The starting design is a nanobody against the ChsH2 C-terminal OB-fold domain-containing protein from Pseudoteredinibacter.

Target sequence: MVGQSINGHGPWAEYQQRLNAGQFCIQQGGNGDYFFYPRVNVPAQGGTDWQWVEASGRASIYSLSRIPQRPERGGDYYVAIVELAEGPRLMSQLRLNLDAQPQIGDSVLAIIEQKEDADALLVFQHGEVA

Starting nanobody: EVQLVESGGGLVQPGGSLRLSCAASGRTIIYGIMGWFRQAPGKGRELVASIYSFAGETYYPDSVEGRFTISRDNAKRMVYLQMNSLRAEDTAVYYCAALIPYGGTIRADYWGQGTQVTVSS

Here is the predicted structure of the unmutated complex.
């Protein structure tokens, strides 16, 4: 409830609501540039001249880190900075198939995981649709 | 886990049309790539349509391109296959599947039970 404003919903809540409905949306400013993470004001220029647009879901790995994790919790996993086809970069977990060897520059696709009674999670699947 | 249930199959004459539906449910819903496969008697399953939910990009093999159309309604958790200009060789059990990219190939991790489509005079 309490946040930056008692009287309104922030862009984070709007983003999450759309994600919970199976839509991955990013912001596009009046100048045509895309940006992410959700913000009230257009980066650098300021003001509220922006709109939600659906992202394509296409991205590439910009940077990559393996995160150690105990086997009983699922084992090691990868976190990446991905670069969306629209330009913005974001940090996300990668979903990998068993034999995957992810590398910087590889194509990835957004997916949304919606678990019962939880907020949806945006992650990126390594691999391409052939 | 995801549960998929197909419906809309039946008997139809050559040249006819059918619309298949796939309802997704379960404790976890994955929004990503969905596909339709078919399996004729004595043959393996073959992909006949796939759709990437966010971009709306679709794929069809040559055998059905121009005749089949896949679509999705995320709000209703439904995937559809519109089949037009049906031919005897389209006779098969049709399965809905959730697809996962896998090292340059596509692998289906969740399957429905299938719905029979029979094209006969």

Residues are numbered sequentially along each chain, not by an antibody scheme. All structures and effects on binding here are a prediction model's estimates, presumably reasonable but never measured.

The nanobody's CDR1 runs along a target strand, with R27, I29 and Y31 making backbone hydrogen bonds to the target's E116, Q114 and I112. In CDR2, Y52 and F54 cover the target's surface around G57 and L109 to I112, while E57 forms a salt bridge with the target's R58. CDR3 lies against the target's N97 and C-terminal stretch.

Each design is made from, and compared with, the best so far, called the parent. All substitutions are in the nanobody.

## Design 1: G32N

G32, in CDR1, only grazes the target's I111. With G32N, predicted binding is sharply reduced, and no reliable pose emerges. Glycine may be needed because a side chain has little room here, or because the loop requires its backbone freedom. The starting design remains the parent.

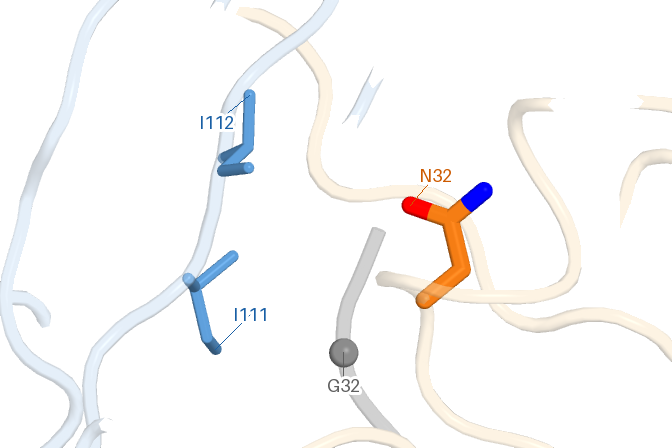
G32N near the target's I111 and I112, with the old side chain gray, the new one orange and target residues blue. Only one of the repeated predictions is pictured each time, with dashes for its possible hydrogen bonds; only those that persist from model to model count as bonds in the text.

## Design 2: Y31N+Y52F

Y31 rests against the target's G22 and I112. Y52 lies on the target's G57 and L109 and hydrogen-bonds to the backbone of G57 and A110. Together, the substitutions are predicted to impair binding severely, leaving no credible complex. Asparagine offers less nonpolar surface and phenylalanine lacks the hydroxyl, so either could be responsible.

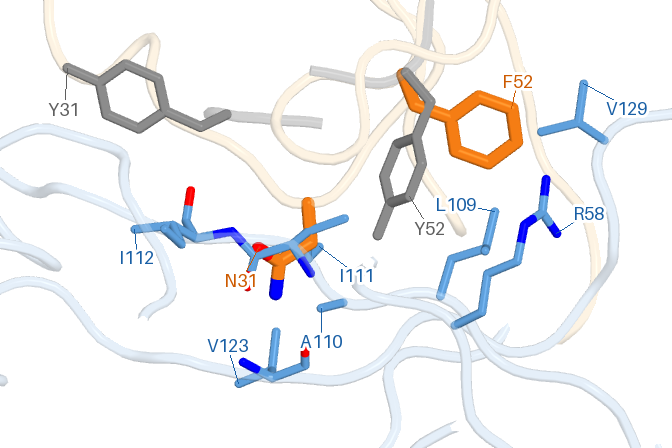
Y31N+Y52F laid onto the parent's pose, with target residues including L109, A110 and I112.

## Design 3: Y31I

Y31I alone replaces the ring that lies on the target's G22 and I112. Predicted affinity increases, and this design becomes the parent. I31 keeps the backbone bond to the target's I112 and now touches Q114. Nearby, the nanobody's T28 gains contact with the target's K115, and I30 with I111 and E113, although CDR3 loses some packing. Isoleucine favors extended backbones and probably helps CDR1 settle along the target strand.

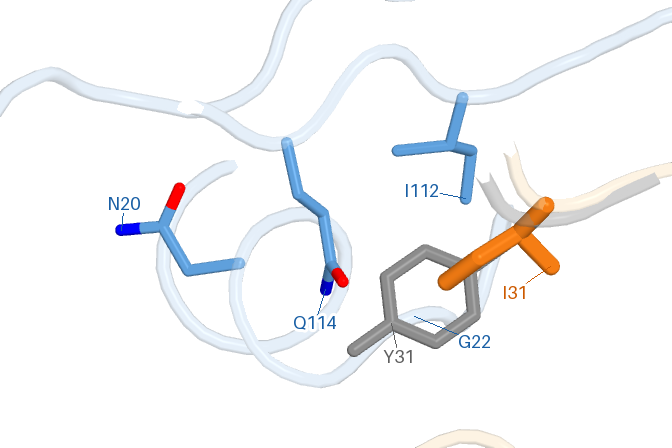
Y31I beside the target's G22, I112 and Q114.

## Design 4: I29Y+I31T

Both CDR1 positions pair with the target's backbone, I29 at Q114 and I31 at I112, and I31 also leans on Q114. Predicted affinity decreases steeply, and the nanobody cannot be placed with confidence. Threonine keeps isoleucine's branching but is smaller and more polar, which may suit this spot poorly. This pair alone cannot exclude the tyrosine as the cause.

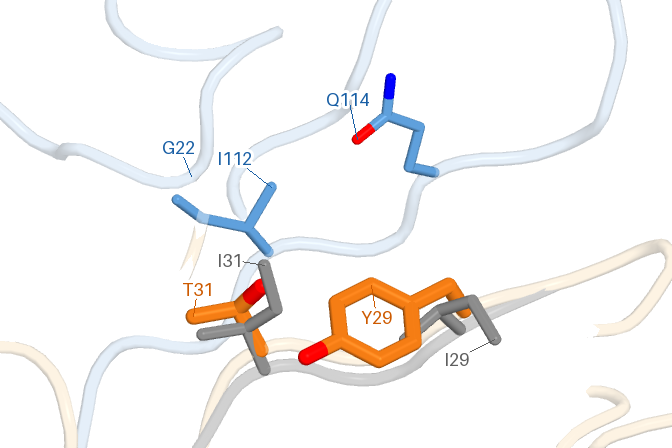
I29Y+I31T near the target's G22, I112 and Q114.

## Design 5: I29Y+F54I

I29 bonds to the backbone of the target's Q114, while F54 in CDR2 spreads over the target's F24, A110, I111 and I112. Predicted binding is improved, and both substitutions are carried forward.

Y29 preserves the backbone bond, and I54 touches only the target's I112. The nanobody's I31 gains packing against the target's G22 and I112, and R27 against E116. A smaller residue at 54 may let CDR1 sit closer, though neither substitution is isolated. Since Y29 is tolerated here, I31T becomes the likelier problem in design 4.

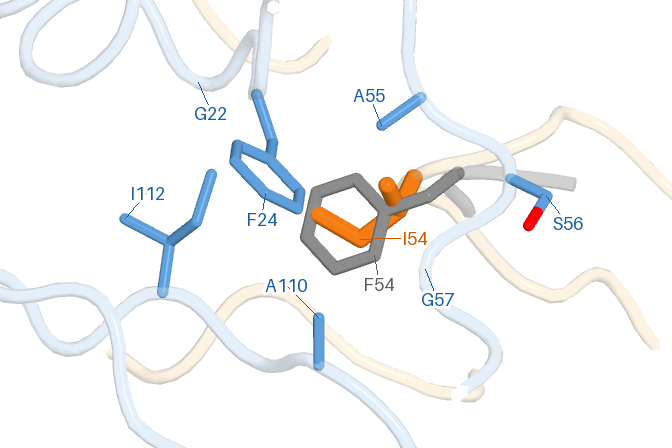
F54I among target residues including F24, A110 and I112.

## Design 6: I33W+G104V

I33, in CDR1, contacts the target's L109, and G104, in CDR3, just brushes its V129. Enlarging both greatly reduces predicted binding. No dependable pose remains to inspect, but crowding at either site is a plausible cause.

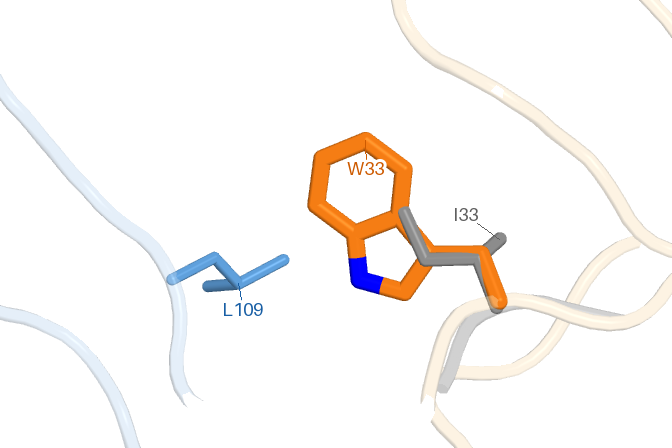
I33W laid onto the parent's pose, beside the target's L109.

## Design 7: Y29M

Y29 holds the target's Q114 through its backbone. With methionine here, predicted binding is essentially unchanged, and the parent is retained. M29 makes the same bond, suggesting that the ring is dispensable. The nanobody's R27 loses its packing and salt bridge with the target's E116, and I31 its contact with G22, at no evident net cost.

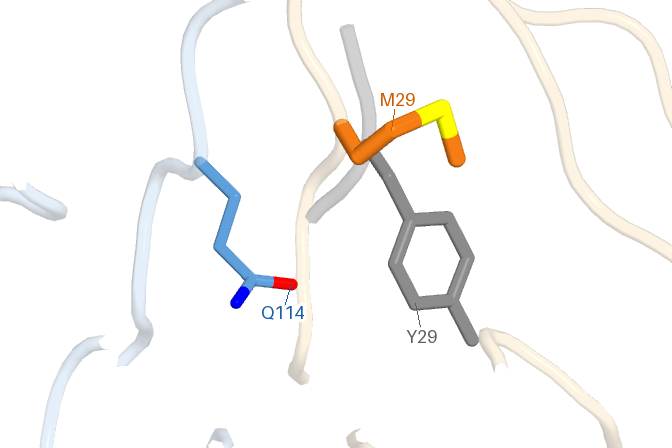
Y29M next to the target's Q114.

## Design 8: R27N+I30L

In CDR1, R27 meets the target's E116 through packing, a salt bridge and a backbone bond, and I30 rests on the target's I111. The pair is predicted to impair binding.

N27 retains only the backbone bond, while L30 touches the target's I111 and E113. The framework's A75 also loses its backbone bond to the target's A21. Losing the charge may matter, but design 7 tolerated a broken salt bridge, so altered packing at 30 is also a candidate.

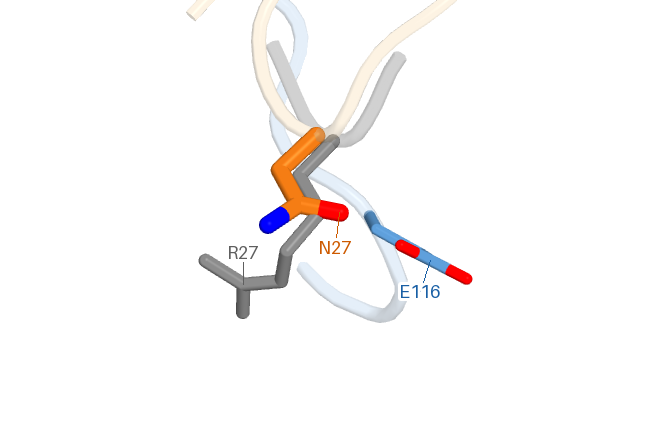
R27N beside the target's E116.

## Design 9: Y52L+Y102H

Y52 covers the target's G57 and L109 and hydrogen-bonds to the backbone of A110. Y102, in CDR3, lies against the target's N97. Predicted affinity decreases. H102 keeps its contact, whereas L52 touches the target's L109 and V129 but gives up G57 and the hydrogen bond. That points tentatively to position 52, where nonpolar contact alone may be insufficient.

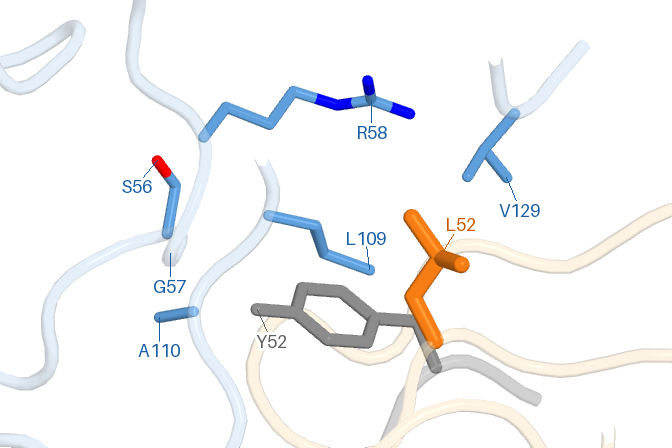
Y52L with target residues including G57, L109, A110 and V129.

## Design 10: I31L+P101S

I31 fits against the target's G22, I112 and Q114. P101, in CDR3, touches the target's Q125 and bonds through its backbone to N97. Here predicted binding is reduced. L31 no longer contacts the target's Q114, and S101 trades proline's contacts for a hydrogen bond to the backbone of the target's E128. Poorer fit at 31, a looser CDR3, or both could account for this.

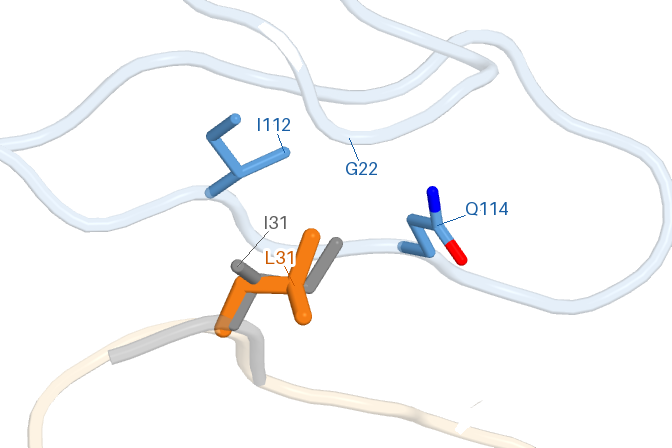
I31L near the target's G22, I112 and Q114.

## Design 11: Y29Q

Y29Q places a flexible, polar side chain at the position that pairs with the target's Q114. It is predicted to impair binding. The backbone bond survives, but the nanobody's I31 loses its packing on that same target residue. Since methionine was tolerated, a more hydrophobic residue at 29 may help keep CDR1 seated, though the direct contacts do not show why.

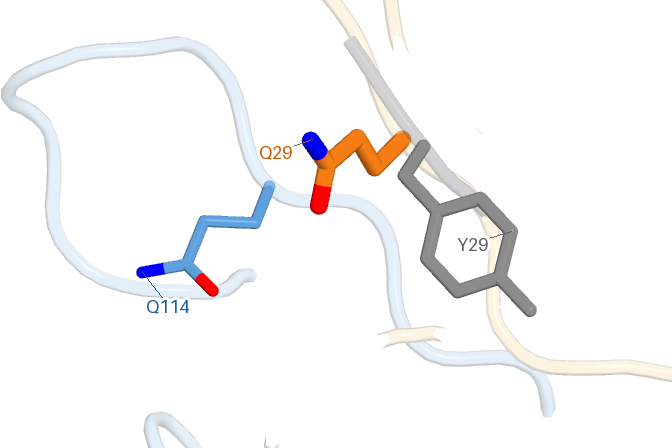
Y29Q beside the target's Q114.

## Design 12: R27W+G32P

R27 engages the target's E116 with both backbone and side chain, while G32 scarcely reaches I111. Predicted affinity decreases markedly, and the nanobody shifts on the target.

P32 touches the target's I111, but W27 finds no stable partner. The backbone bond from Y29 to the target's Q114 disappears, along with some packing by I30 and I31. Proline restricts the backbone and may distort CDR1, consistent with the need for glycine suggested by design 1, although tryptophan could contribute.

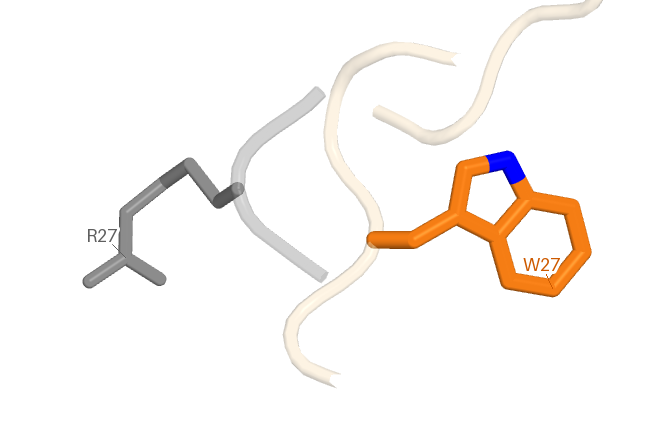
R27W with the parent laid onto the new pose, and no target residue near enough to draw.

## Design 13: Y52H

Y52H puts a smaller, polar ring where tyrosine spans the target's G57, L109 and A110. Predicted binding is strongly reduced, and the pose moves. H52 keeps only the contact with the target's L109, and the framework's A75 loses its bond to the target's A21. Histidine is probably too short to replace tyrosine's hydroxyl. This single substitution supports the suspicion about position 52 in designs 2 and 9.

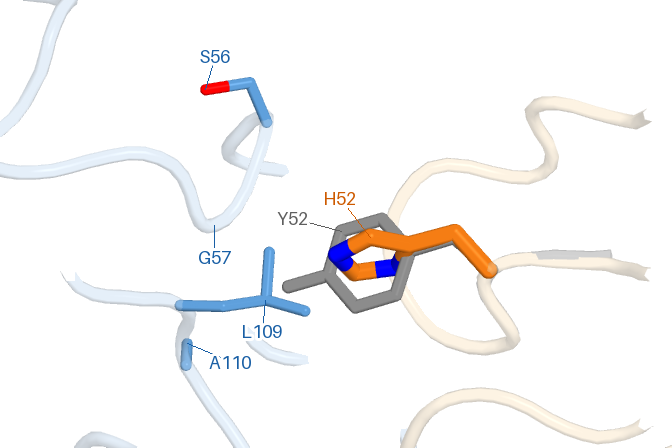
Y52H amid the target's S56, G57, L109 and A110.

## Design 14: Y102D+A108P

Both positions are in CDR3, where Y102 rests on the target's N97 and A108 has no lasting target contact. The combination is predicted to improve binding and becomes the parent.

D102 hardly reaches the target's N97, and P108 stays off the target. The nanobody's I106 gains contact with the target's V129, while R27 loses packing on E116. These contacts explain little. Proline might stiffen the loop, or aspartate might suit an exposed position, but their effects cannot be separated.

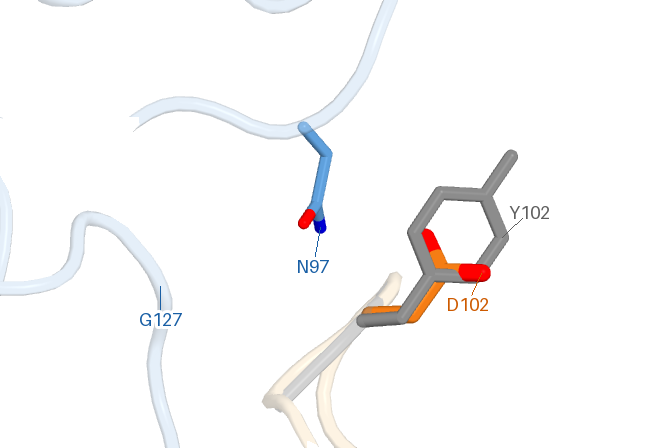
Y102D near the target's N97 and G127.

## Design 15: A55G+E57S

In CDR2, A55 touches the target's S56, and E57 forms the salt bridge with the target's R58. Predicted affinity stays about level, so neither substitution is kept. G55 makes only glancing contact, and S57 hydrogen-bonds to the target's R58. Small gains elsewhere, including a bond from Y52 to the backbone of the target's G57, may offset what is lost.

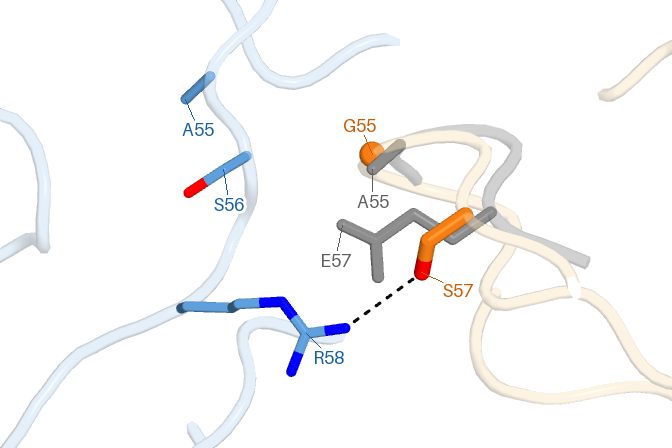
A55G+E57S facing the target's A55, S56 and R58.

## Design 16: Y29H+Y52D

Y29 pairs with the backbone of the target's Q114, and Y52 bridges the target's G57, L109 and A110. Predicted binding is drastically reduced, with no trustworthy pose. Aspartate is short and would bring a charge against a leucine and backbone carbonyls, making it the likelier cause. A polar residue at 29 may add to the damage.

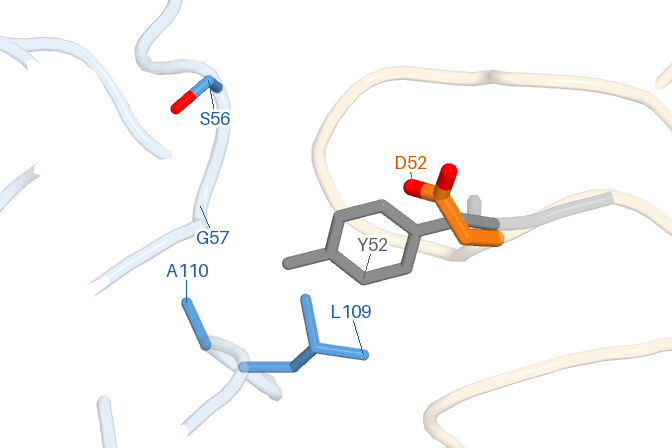
Y52D laid onto the parent's pose, with the target's S56, G57, L109 and A110.

## Design 17: S53T+A55G

S53, in CDR2, makes no persistent target contact, and A55 sits against the target's S56. Predicted binding is effectively unchanged, and the parent stands. T53 also stays clear of the target, while G55 barely meets it. As in design 15, the nanobody's Y52 gains a bond to the target's G57, perhaps compensating for the lost methyl group.

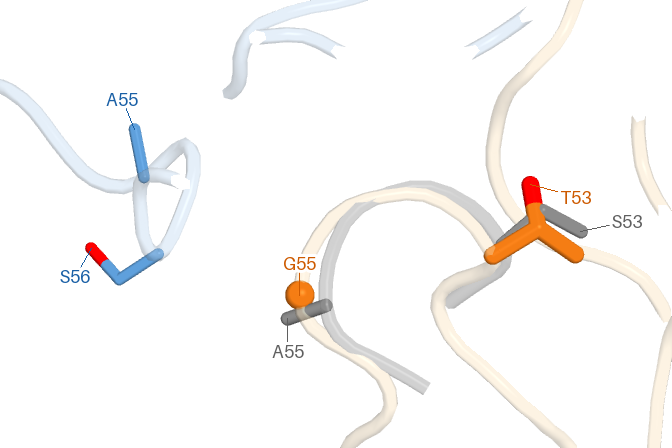
S53T+A55G near the target's A55 and S56.

## The resulting nanobody

Design 14 is the best overall. It carries I29Y+Y31I+F54I+Y102D+A108P, has a confidently modelled interface, and is predicted to bind far better than the starting design.

Final sequence: EVQLVESGGGLVQPGGSLRLSCAASGRTYIIGIMGWFRQAPGKGRELVASIYSIAGETYYPDSVEGRFTISRDNAKRMVYLQMNSLRAEDTAVYYCAALIPDGGTIRPDYWGQGTQVTVSS

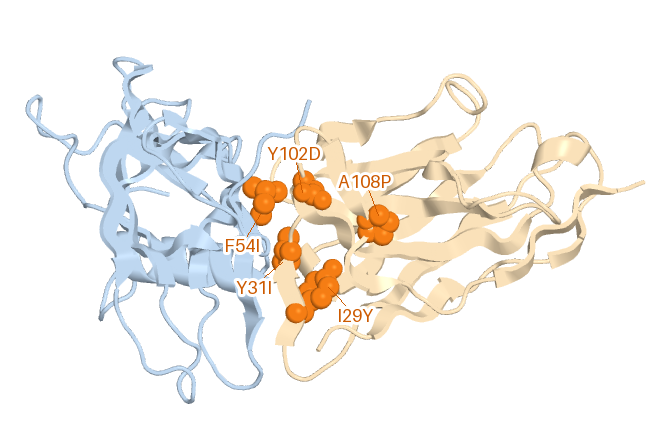
The final complex, with the target pale blue, the nanobody pale orange and the side chains that differ from the start as orange spheres.

## What this target wants

The predictions favor a CDR1 whose backbone at 27, 29 and 31 pairs with the target's E116, Q114 and I112. Isoleucine is the best residue tried at 31, where it packs against the target's G22, I112 and Q114. Position 29 does better with tyrosine or methionine than with glutamine, and 32 is best left as glycine. Arginine at 27 and isoleucine at 30 are the safer choices, though neither is tested alone.

In CDR2, the predictions favor tyrosine at 52, with its ring on the target's G57 and L109 and a hydrogen bond to the backbone of A110. Every design replacing it fares worse. Isoleucine suffices at 54, while 53, 55 and 57 tolerate the small residues tried. In CDR3, P101 and I106 meet the target's C-terminal stretch, and D102 with P108 is favored as a pair.

The changes to avoid, by these predictions, are those that disturb CDR1's backbone pairing, put small polar residues at 31, remove tyrosine's reach and hydroxyl at 52, or add bulk at 33 and 104 together.